Substitutions in an antibody Fv against a LuxR family transcriptional regulator

Target, a LuxR family regulator from an Enterorhabdus species (possibly a single domain): MLGEIGSQAEAGASTAGSADQLRLQCEAIANTYLLSKREAEVMFFLARGFKSSYVQEKLYVSEGTAKTHIRHIYRKLDVHSQQQLMRLVGTVEL

Starting Fv: VH: QVHLQQSGAELMKPGASVKISCKATGYSINDFAMEWVKQRPGHGLEWLGEIFIAEGTIHYNEKFKGKATFTTDTSSNTAYMQLSSLTSEDSAVYYCSRISNALKMSYWGQGTSVTVSS VL: DIVMTQATPSIPVTPGESVSISCRSNKSLVKSDGDAYLYWFLQRPGQSPRLLIFRLSRRGSGVPDRFSGSGSGTAFTLRISRVEAADVGIYFCLQDQQLPDTFGAGTKLELK

Predicted starting complex, target first:
């Protein structure tokens, strides 16, 4: 999963390579708001701009299951759109 | 302070339609989902569905699909629910609401009583 | 749909007593990591519902610690210690694990 964003390799730099930073930001959110393992996976897809259909394909879940995970993420984070989710993740300072 | 103000009680005839409003203050409805809940005496609470206004996504409880229709007017910060083809089974108090685990709160309108009489 | 059952419609209490309100589901609401999608609401006479407990055991904002939620699998309990007159009303459980969200029928707490 991280490889899809992590195509921007950066040697020896801070932990702030864009793919590494996004992954760490999502992990911090998942820990703070107590997301389940599956919800954390789904959230990381959403934070990268992927839509429900991609989540369904990659995680082999039904549309109903994907909707449920997204609803749970939204309620746990108090966000109600993917743009709000991406903004929230972007506010995490590591 | 978040507040949800619903429209007043409605006395309706069978077969008519009614539109209930839910005006939000203290936040933009575009930023959060709005949920709708039906309460009949002896039947408890029933979740009618939710609308994610920014995304335009609506999830109806299948039991009420075709009966309830959710719309919004962001310029007035108001959500609406229309009930069509009214029958006595639609006589209830209807709430708009929002649940937030992150804020550890739920917000509810005061309820709108709909009475369908023949 | 997940069916939520509150088998007891009414519980008479005396102020100062402790009481337990039960809720059952026809499917497990507890995930392998211990997360659960179970809520409790109180509706006082003439008022809208108010969140008491979310995610099985977490208290809502401003909810006193004499309210506690617990449970496992398909059986859930709201415990109220030292009941007060302001606690009268109808208590509902709610699940949001799977669409559609479903409520129990409610348990009315009333003073003797």
């Amino acid at each position: 999963m991280l490889g899809e964003i992590g195509s921007q390799a950066e040697a020896g730099a801070s932990t702030a390579g864009s793919a590494d930073q996004l992954r760490l930001q999502c992990e911090a959110i998942a820990n703070t708001y107590l997301l389940s393992k599956r919800e954390a996976e789904v959230m990381f897809f959403l934070a990268r701009g992927f839509k429900s259909s991609y989540v369904q394909e990659k995680l082999y879940v039904s549309e109903g299951t994907a909707k449920t995970h997204i609803r749970h993420i939204y309620r746990k984070l108090d966000v109600h759109s993917q743009q709000q989710l991406m903004r929230l993740v972007g506010t995490v300072e590591l | 302070q978040v507040h949800l103000q619903q429209s007043g009680a409605e006395l309706m005839k069978p077969g008519a339609s009614v539109k209930i409003s839910c005006k939000a203050t203290g936040y933009s409805i575009n930023d959060f989902a709005m949920e709708w809940v039906k309460q009949r005496p002896g039947h408890g609470l029933e979740w009618l569905g939710e609308i994610f206004i920014a995304e335009g996504t609506i999830h109806y409880n299948e039991k009420f699909k075709g009966k309830a229709t959710f719309t919004t007017d962001t310029s007035s910060n108001t959500a609406y629910m229309q009930l069509s083809s009214l029958t006595s089974e639609d006589s209830a108090v209807y709430y708009c609401s929002r649940i937030s685990n992150a804020l550890k709160m739920s917000y509810w309108g005061q309820g709108t009583s709909v009475t369908v009489s023949s | 749909d997940i069916v939520m059952t509150q088998a007891t419609p009414s519980i008479p209490v005396t102020p100062g007593e402790s009481v337990s309100i039960s809720c059952r589901s026809n499917k497990s609401l507890v995930k392998s990591d211990g997360d659960a999608y179970l809520y409790w609401f109180l509706q006082r006479p003439g008022q809208s519902p108010r969140l008491l407990i979310f995610r099985l055991s977490r208290r809502g904002s401003g909810v006193p610690d004499r309210f506690s939620g617990s449970g496992s699998g398909t059986a859930f309990t709201l415990r109220i210690s030292r009941v007060e007159a302001a606690d009268v009303g109808i208590y509902f459980c709610l699940q949001d694990q799977q669409l559609p969200d479903t409520f129990g029928a409610g348990t009315k707490l009333e003073l003797k």

The site is largely helical, with a basic stretch (K67, R71, R75, K76) that also holds H72 and Y74, followed by a loop bearing D78 and H80. Fv residues carry the prefix VH or VL, unprefixed residues are the target's, and numbering is sequential along each chain. All structures and effects on binding are computed, not measured. Each round modifies the incumbent, the best design so far.

Round 1 combines VH D31S and VH S100A, and computed binding drops sharply. In the incumbent, the VH D31 backbone hydrogen-bonds to Q84 and the VH S100 side chain to D78. The variant cannot be placed reliably, but the missing hydroxyl is a plausible cause, since a backbone bond need not depend on the side chain.

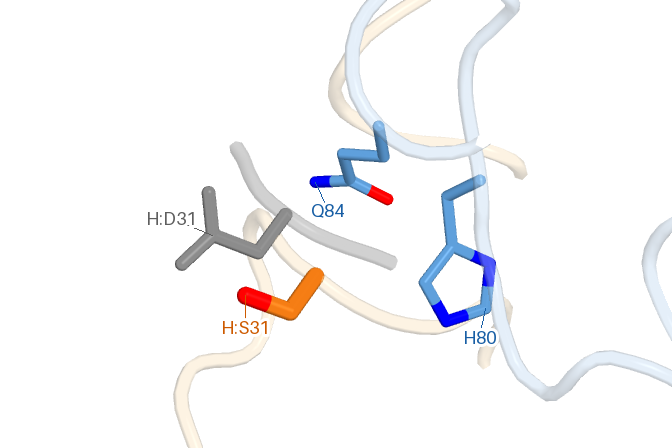
VH D31S beside H80 and Q84, with the old side chain gray, the new one orange and target residues blue. Here and below, any dashes link polar atoms that lie close in one sampled model; some don't hold up in repeat predictions, and the text doesn't count them.

Round 2 makes VH F32Y and VH F52Y; the modelled interface improves, giving a new incumbent. Both rings still lie against H80, and VH Y52 against Y74, although VH Y32 leaves D78. Hydrogen bonding to the target backbone shifts, gained by VH N101 at R75 and lost by VL R55 at Y33 and L34. The added hydroxyls have no evident partner to explain the gain.

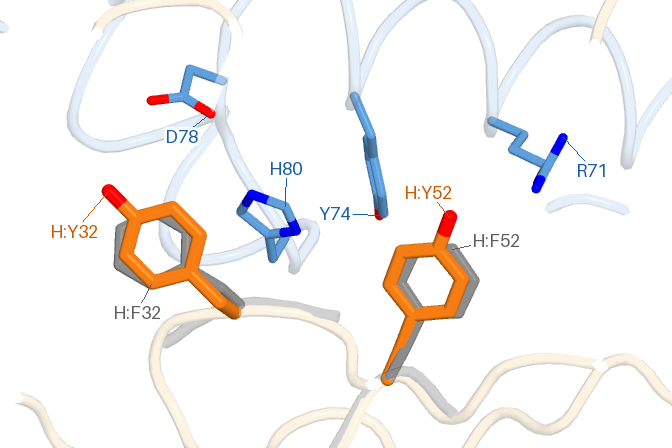
VH F52Y and VH F32Y with R71, Y74, D78 and H80.

In round 3, VH E55D with VL S32D is predicted to weaken binding. VH E55 hydrogen-bonds to Y74 and the Q82 backbone, whereas aspartate holds no stable contact here, perhaps for lack of reach. VL position 32 has no lasting partner in either form.

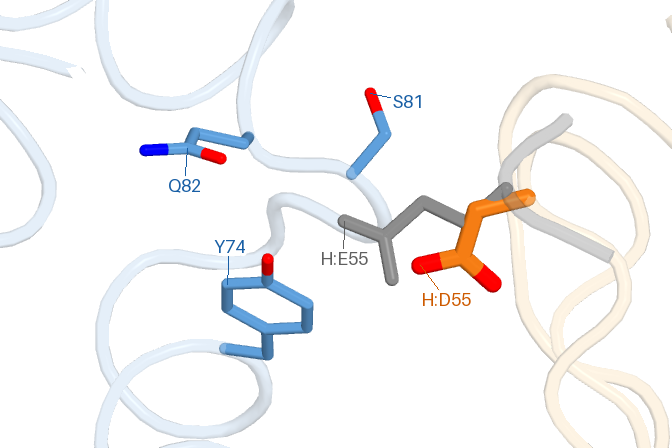
VH E55D with Y74, S81 and Q82.

Round 4 pairs VH E35T with VL D101N, and the modelled interface deteriorates severely. No dependable pose emerges. Both original carboxylates form salt bridges with R75, and VL D101 also with R71, which suggests that neutral polar groups cannot replace charge here.

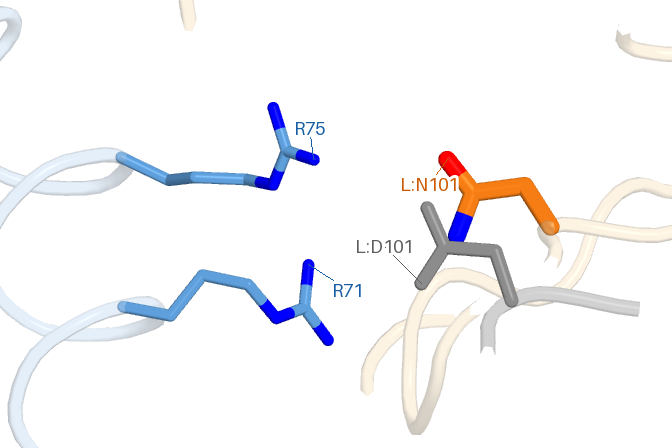
VL D101N with R71 and R75.

Round 5 tries VH H59D and VL D101G, which are expected to hurt greatly. They remove the histidine resting on K67 and, again, the carboxylate between R71 and R75. Whether the new aspartate pairs with K67 is unknown, because the variant's placement is uncertain.

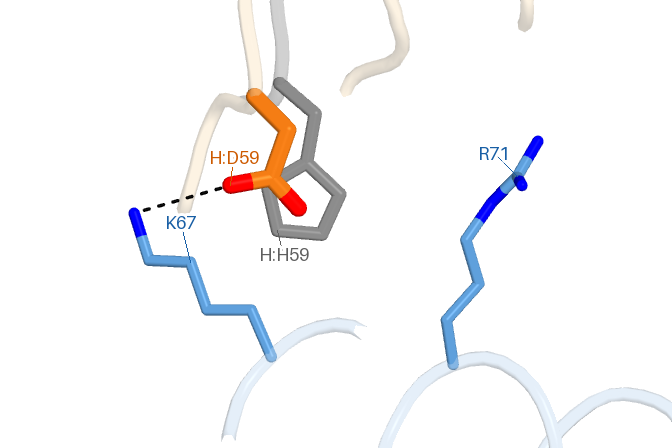
VH H59D with K67 and R71.

With VH E50K and VL Y37N in round 6, computed binding falls steeply. In the incumbent, VH E50 pairs with R71 and R75, while VL Y37 lies against H72 and K76 and hydrogen-bonds to E39 and K76. Charge repulsion and loss of the ring are both plausible causes, though there is no trustworthy pose to check.

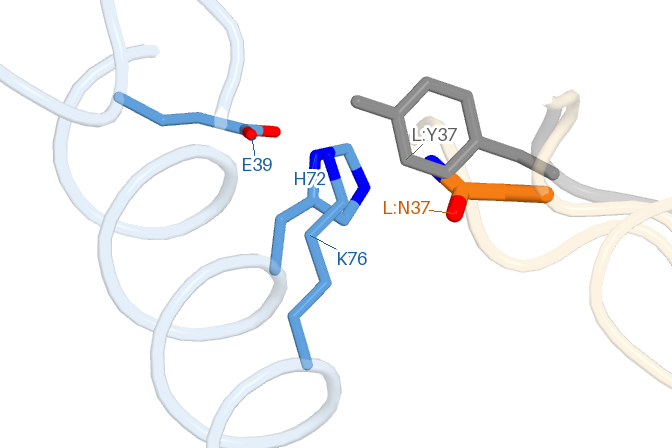
VL Y37N overlaid on the earlier design's pose, with E39, H72 and K76.

Round 7 introduces VH Y32L, VL D33Q, VL D96T and VL D101G, and is predicted to weaken binding markedly. The variant finds no convincing orientation. It lacks a ring that meets H80 and the VL D96 and VL D101 charges that engage R75; these probably matter more than VL D33, which only grazes L34 and L35.

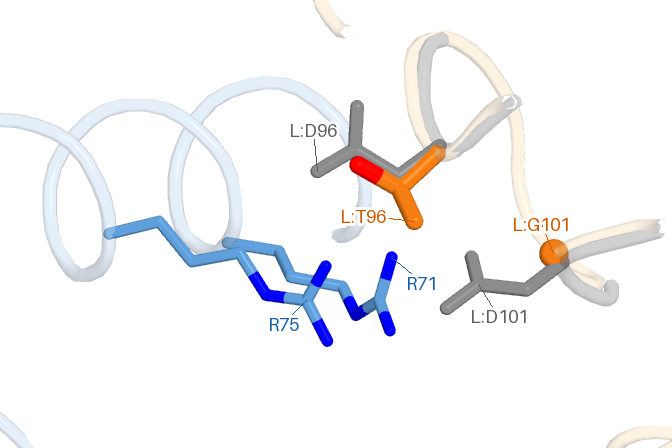
VL D96T and VL D101G overlaid on the earlier design's pose, with R71 and R75.

Round 8 makes VH H59Q and VL D101V, and the modelled interface deteriorates badly. The pose is again unreliable, with the partners of K67, R71 and R75 altered. Every neutral replacement of VL D101 accompanies a large loss, implicating its charge, although none is tested alone.

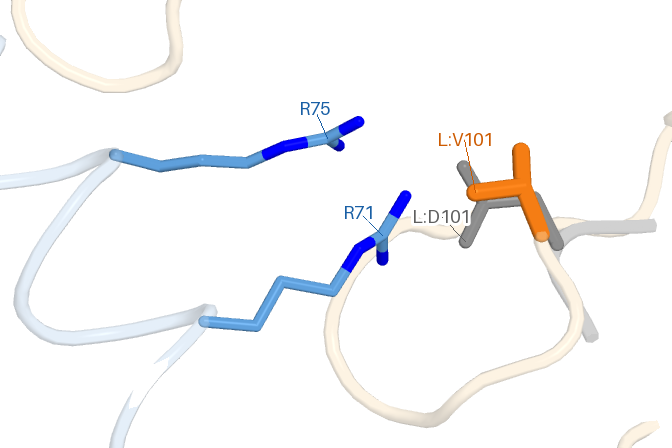
VL D101V overlaid on the earlier design's pose, with R71 and R75.

In round 9, VL Y37W and VL Q97E are predicted to strengthen binding, and both are kept. Tryptophan gives up the tyrosine's hydrogen bonds to E39 and K76 but covers R75 as well as H72 and K76. VL E97 merely brushes T68 and H72, without the earlier backbone bond to H72. Broader packing, added negative charge near a basic surface, or both may account for the gain.

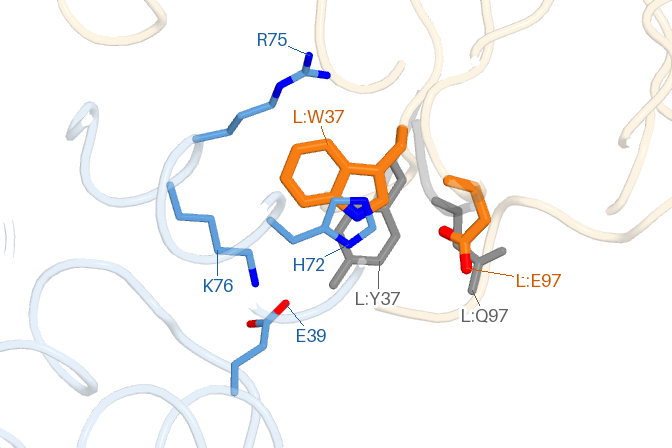
VL Y37W and VL Q97E with E39, H72, R75 and K76.

Round 10 combines VH E55V and VL Y39M; computed binding goes far down, and the complex cannot be modelled with confidence. Valine cannot reproduce the glutamate's hydrogen bonds to Y74 and the Q82 backbone. VL Y39 has only marginal contact with R75, but its loss may contribute.

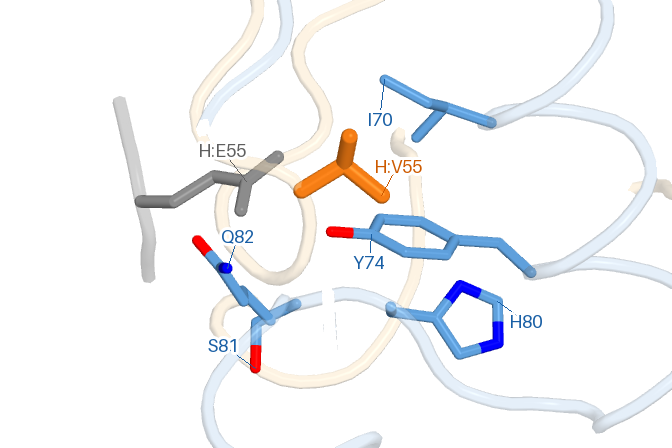
VH E55V overlaid on the earlier design's pose, with I70, Y74, H80, S81 and Q82.

Round 11 brings VH D31N, VH Y52K, VH A102R and VL D96E, a set expected to hurt. VH R102 gains a salt bridge to D78, and VL E96 reaches R71 in addition to R75. However, VH K52 leaves H80, VH N31 loses the backbone bond to Q84, and VH E50 parts from R75. The losses apparently outweigh the gains.

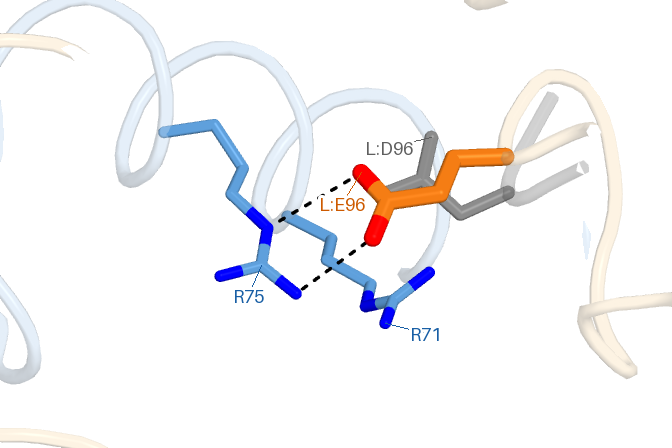
VL D96E with R71 and R75.

With VH D31L and VL D101E in round 12, the modelled interface deteriorates. VH L31 keeps the backbone bond to Q84, and VL E101 bridges R71 and R75, where the incumbent's aspartate engages only R71. Yet backbone bonds disappear between VH A33 and H80, and from VH N101 and VH A102 to D78. The longer acid or the leucine may displace the heavy-chain loops.

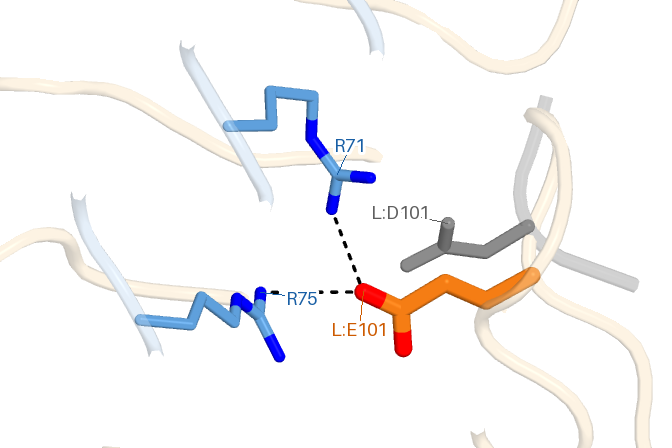
VL D101E with R71 and R75.

Round 13 makes VL K31E and VL D35S; computed binding goes up, and the variant becomes the incumbent. The salt bridge to K76 passes from VL D35 to VL E31, which replaces a lysine with no stable partner, while VL S35 disengages. Removing a positive charge near K76 may help, even though the new glutamate sits close to the like-charged E39.

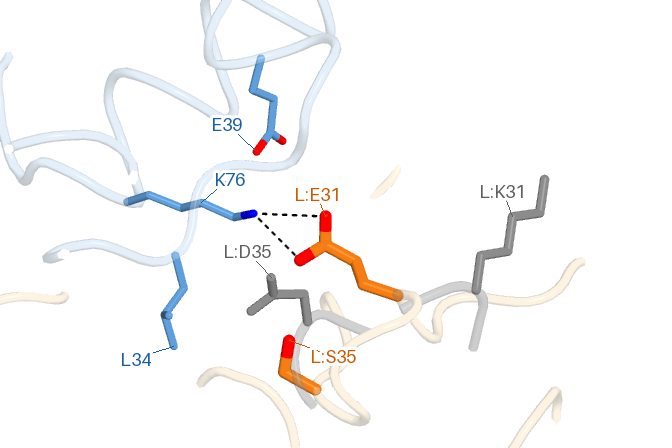
VL K31E and VL D35S with L34, E39 and K76.

In round 14, VH D31N, VH Y52K, VH N101S and VL D96E are predicted to weaken binding greatly. The backbone bond to Q84 survives, VH S101 settles against D78, and VL E96 adds R71. As in round 11, VH K52 retains Y74 but abandons H80; VL E97 also loses a backbone bond to H72 that the incumbent has regained. The missing ring is a suspect, but the contacts hardly explain so large a drop.

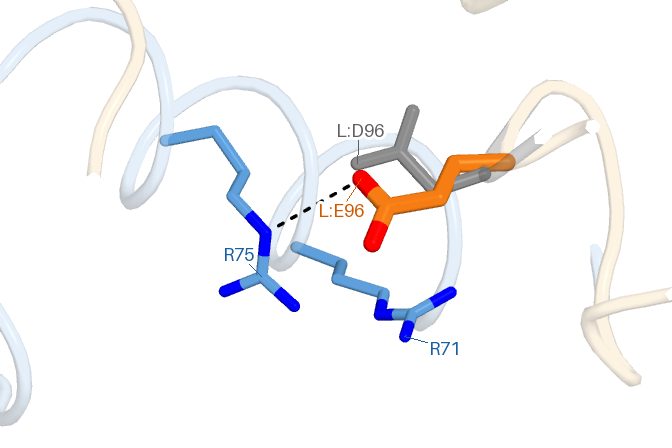
VL D96E beside R71 and R75.

Round 15 combines VH N101S, VH A102R, VH L103E and VL D96E. The modelled interface improves, and all four are carried forward. Where alanine simply rests on D78, VH R102 adds a salt bridge and hydrogen bonds to D78 and the L77 backbone. VH S101 turns glancing contacts into hydrogen bonds with D78 and the R75 backbone, VL E96 spans R71 and R75, and VH E103 stays peripheral. Three of these substitutions occur in round 11 or 14, which points to VH Y52K or VH D31N as the liability there.

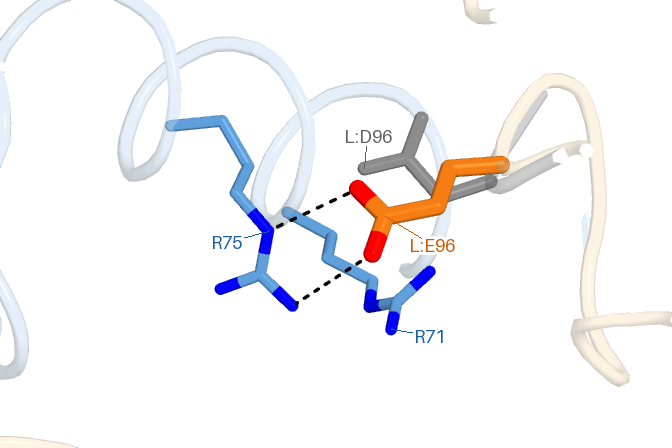
VL D96E shown with R71 and R75.

Round 16 tries VH D31N, VH E55D, VH E103I and VL W37F, and computed binding goes down. VH D55 keeps the bond to the Q82 backbone but, as in round 3, misses Y74. VL F37 meets the same residues as tryptophan with a smaller ring, and contacts at VH positions 31 and 103 are unchanged. Shorter reach and reduced aromatic surface are plausible causes.

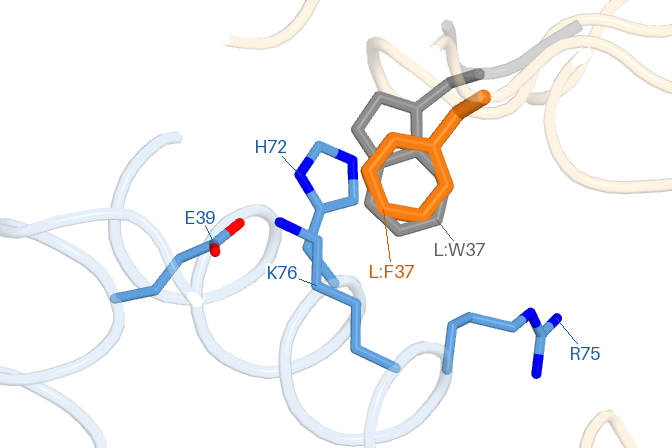
VL W37F with E39, H72, R75 and K76.

Round 17 pairs VH Y52I with VL E96L and is expected to hurt severely. Isoleucine touches H80 but no longer Y74. Leucine keeps the backbone bond to H72 and lies against R75, but forfeits the salt bridges to R71 and R75. Either loss could be responsible.

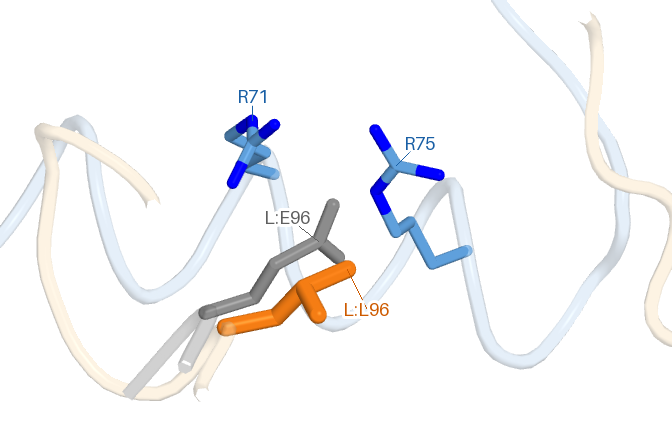
VL E96L with R71 and R75.

The best design is that of round 15, predicted to bind far better than the starting Fv. It carries VH F32Y, VH F52Y, VH N101S, VH A102R and VH L103E, with VL K31E, VL D35S, VL Y37W, VL D96E and VL Q97E.

Final Fv: VH: QVHLQQSGAELMKPGASVKISCKATGYSINDYAMEWVKQRPGHGLEWLGEIYIAEGTIHYNEKFKGKATFTTDTSSNTAYMQLSSLTSEDSAVYYCSRISSREKMSYWGQGTSVTVSS VL: DIVMTQATPSIPVTPGESVSISCRSNKSLVESDGSAWLYWFLQRPGQSPRLLIFRLSRRGSGVPDRFSGSGSGTAFTLRISRVEAADVGIYFCLQEEQLPDTFGAGTKLELK

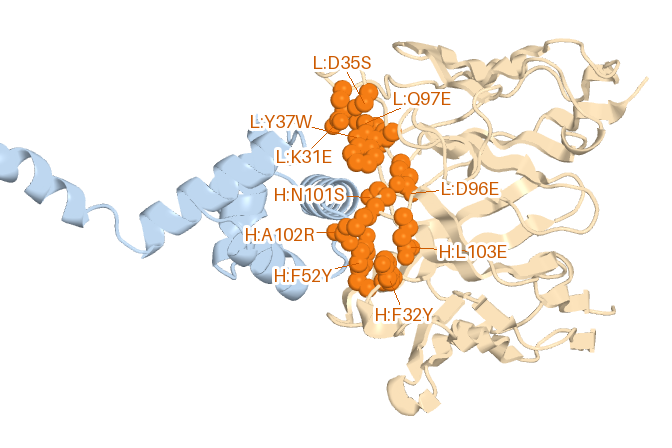
The final complex, with the target pale blue, the Fv pale orange and side chains that differ from the start as orange spheres.

Because substitutions always come in groups, preferences at single positions are inferences. The predictions chiefly favor an acidic cluster around R71 and R75, formed by VH E35, VH E50, VL E96 and VL D101, with VL E31 serving K76. They favor aromatic rings alongside it: VH Y32 on H80, VH Y52 across Y74 and H80, and VL W37 over H72, R75 and K76. The acidic D78 is best met by the hydroxyl of VH S100, the backbone of VH S101 and the positive charge of VH R102, while VH position 55 suits a glutamate long enough to reach both Y74 and Q82. The predictions disfavor neutralizing or reversing the cluster's charges, lengthening VL D101, shortening VH E55, removing the VH S100 hydroxyl, and exchanging the rings for non-aromatic side chains.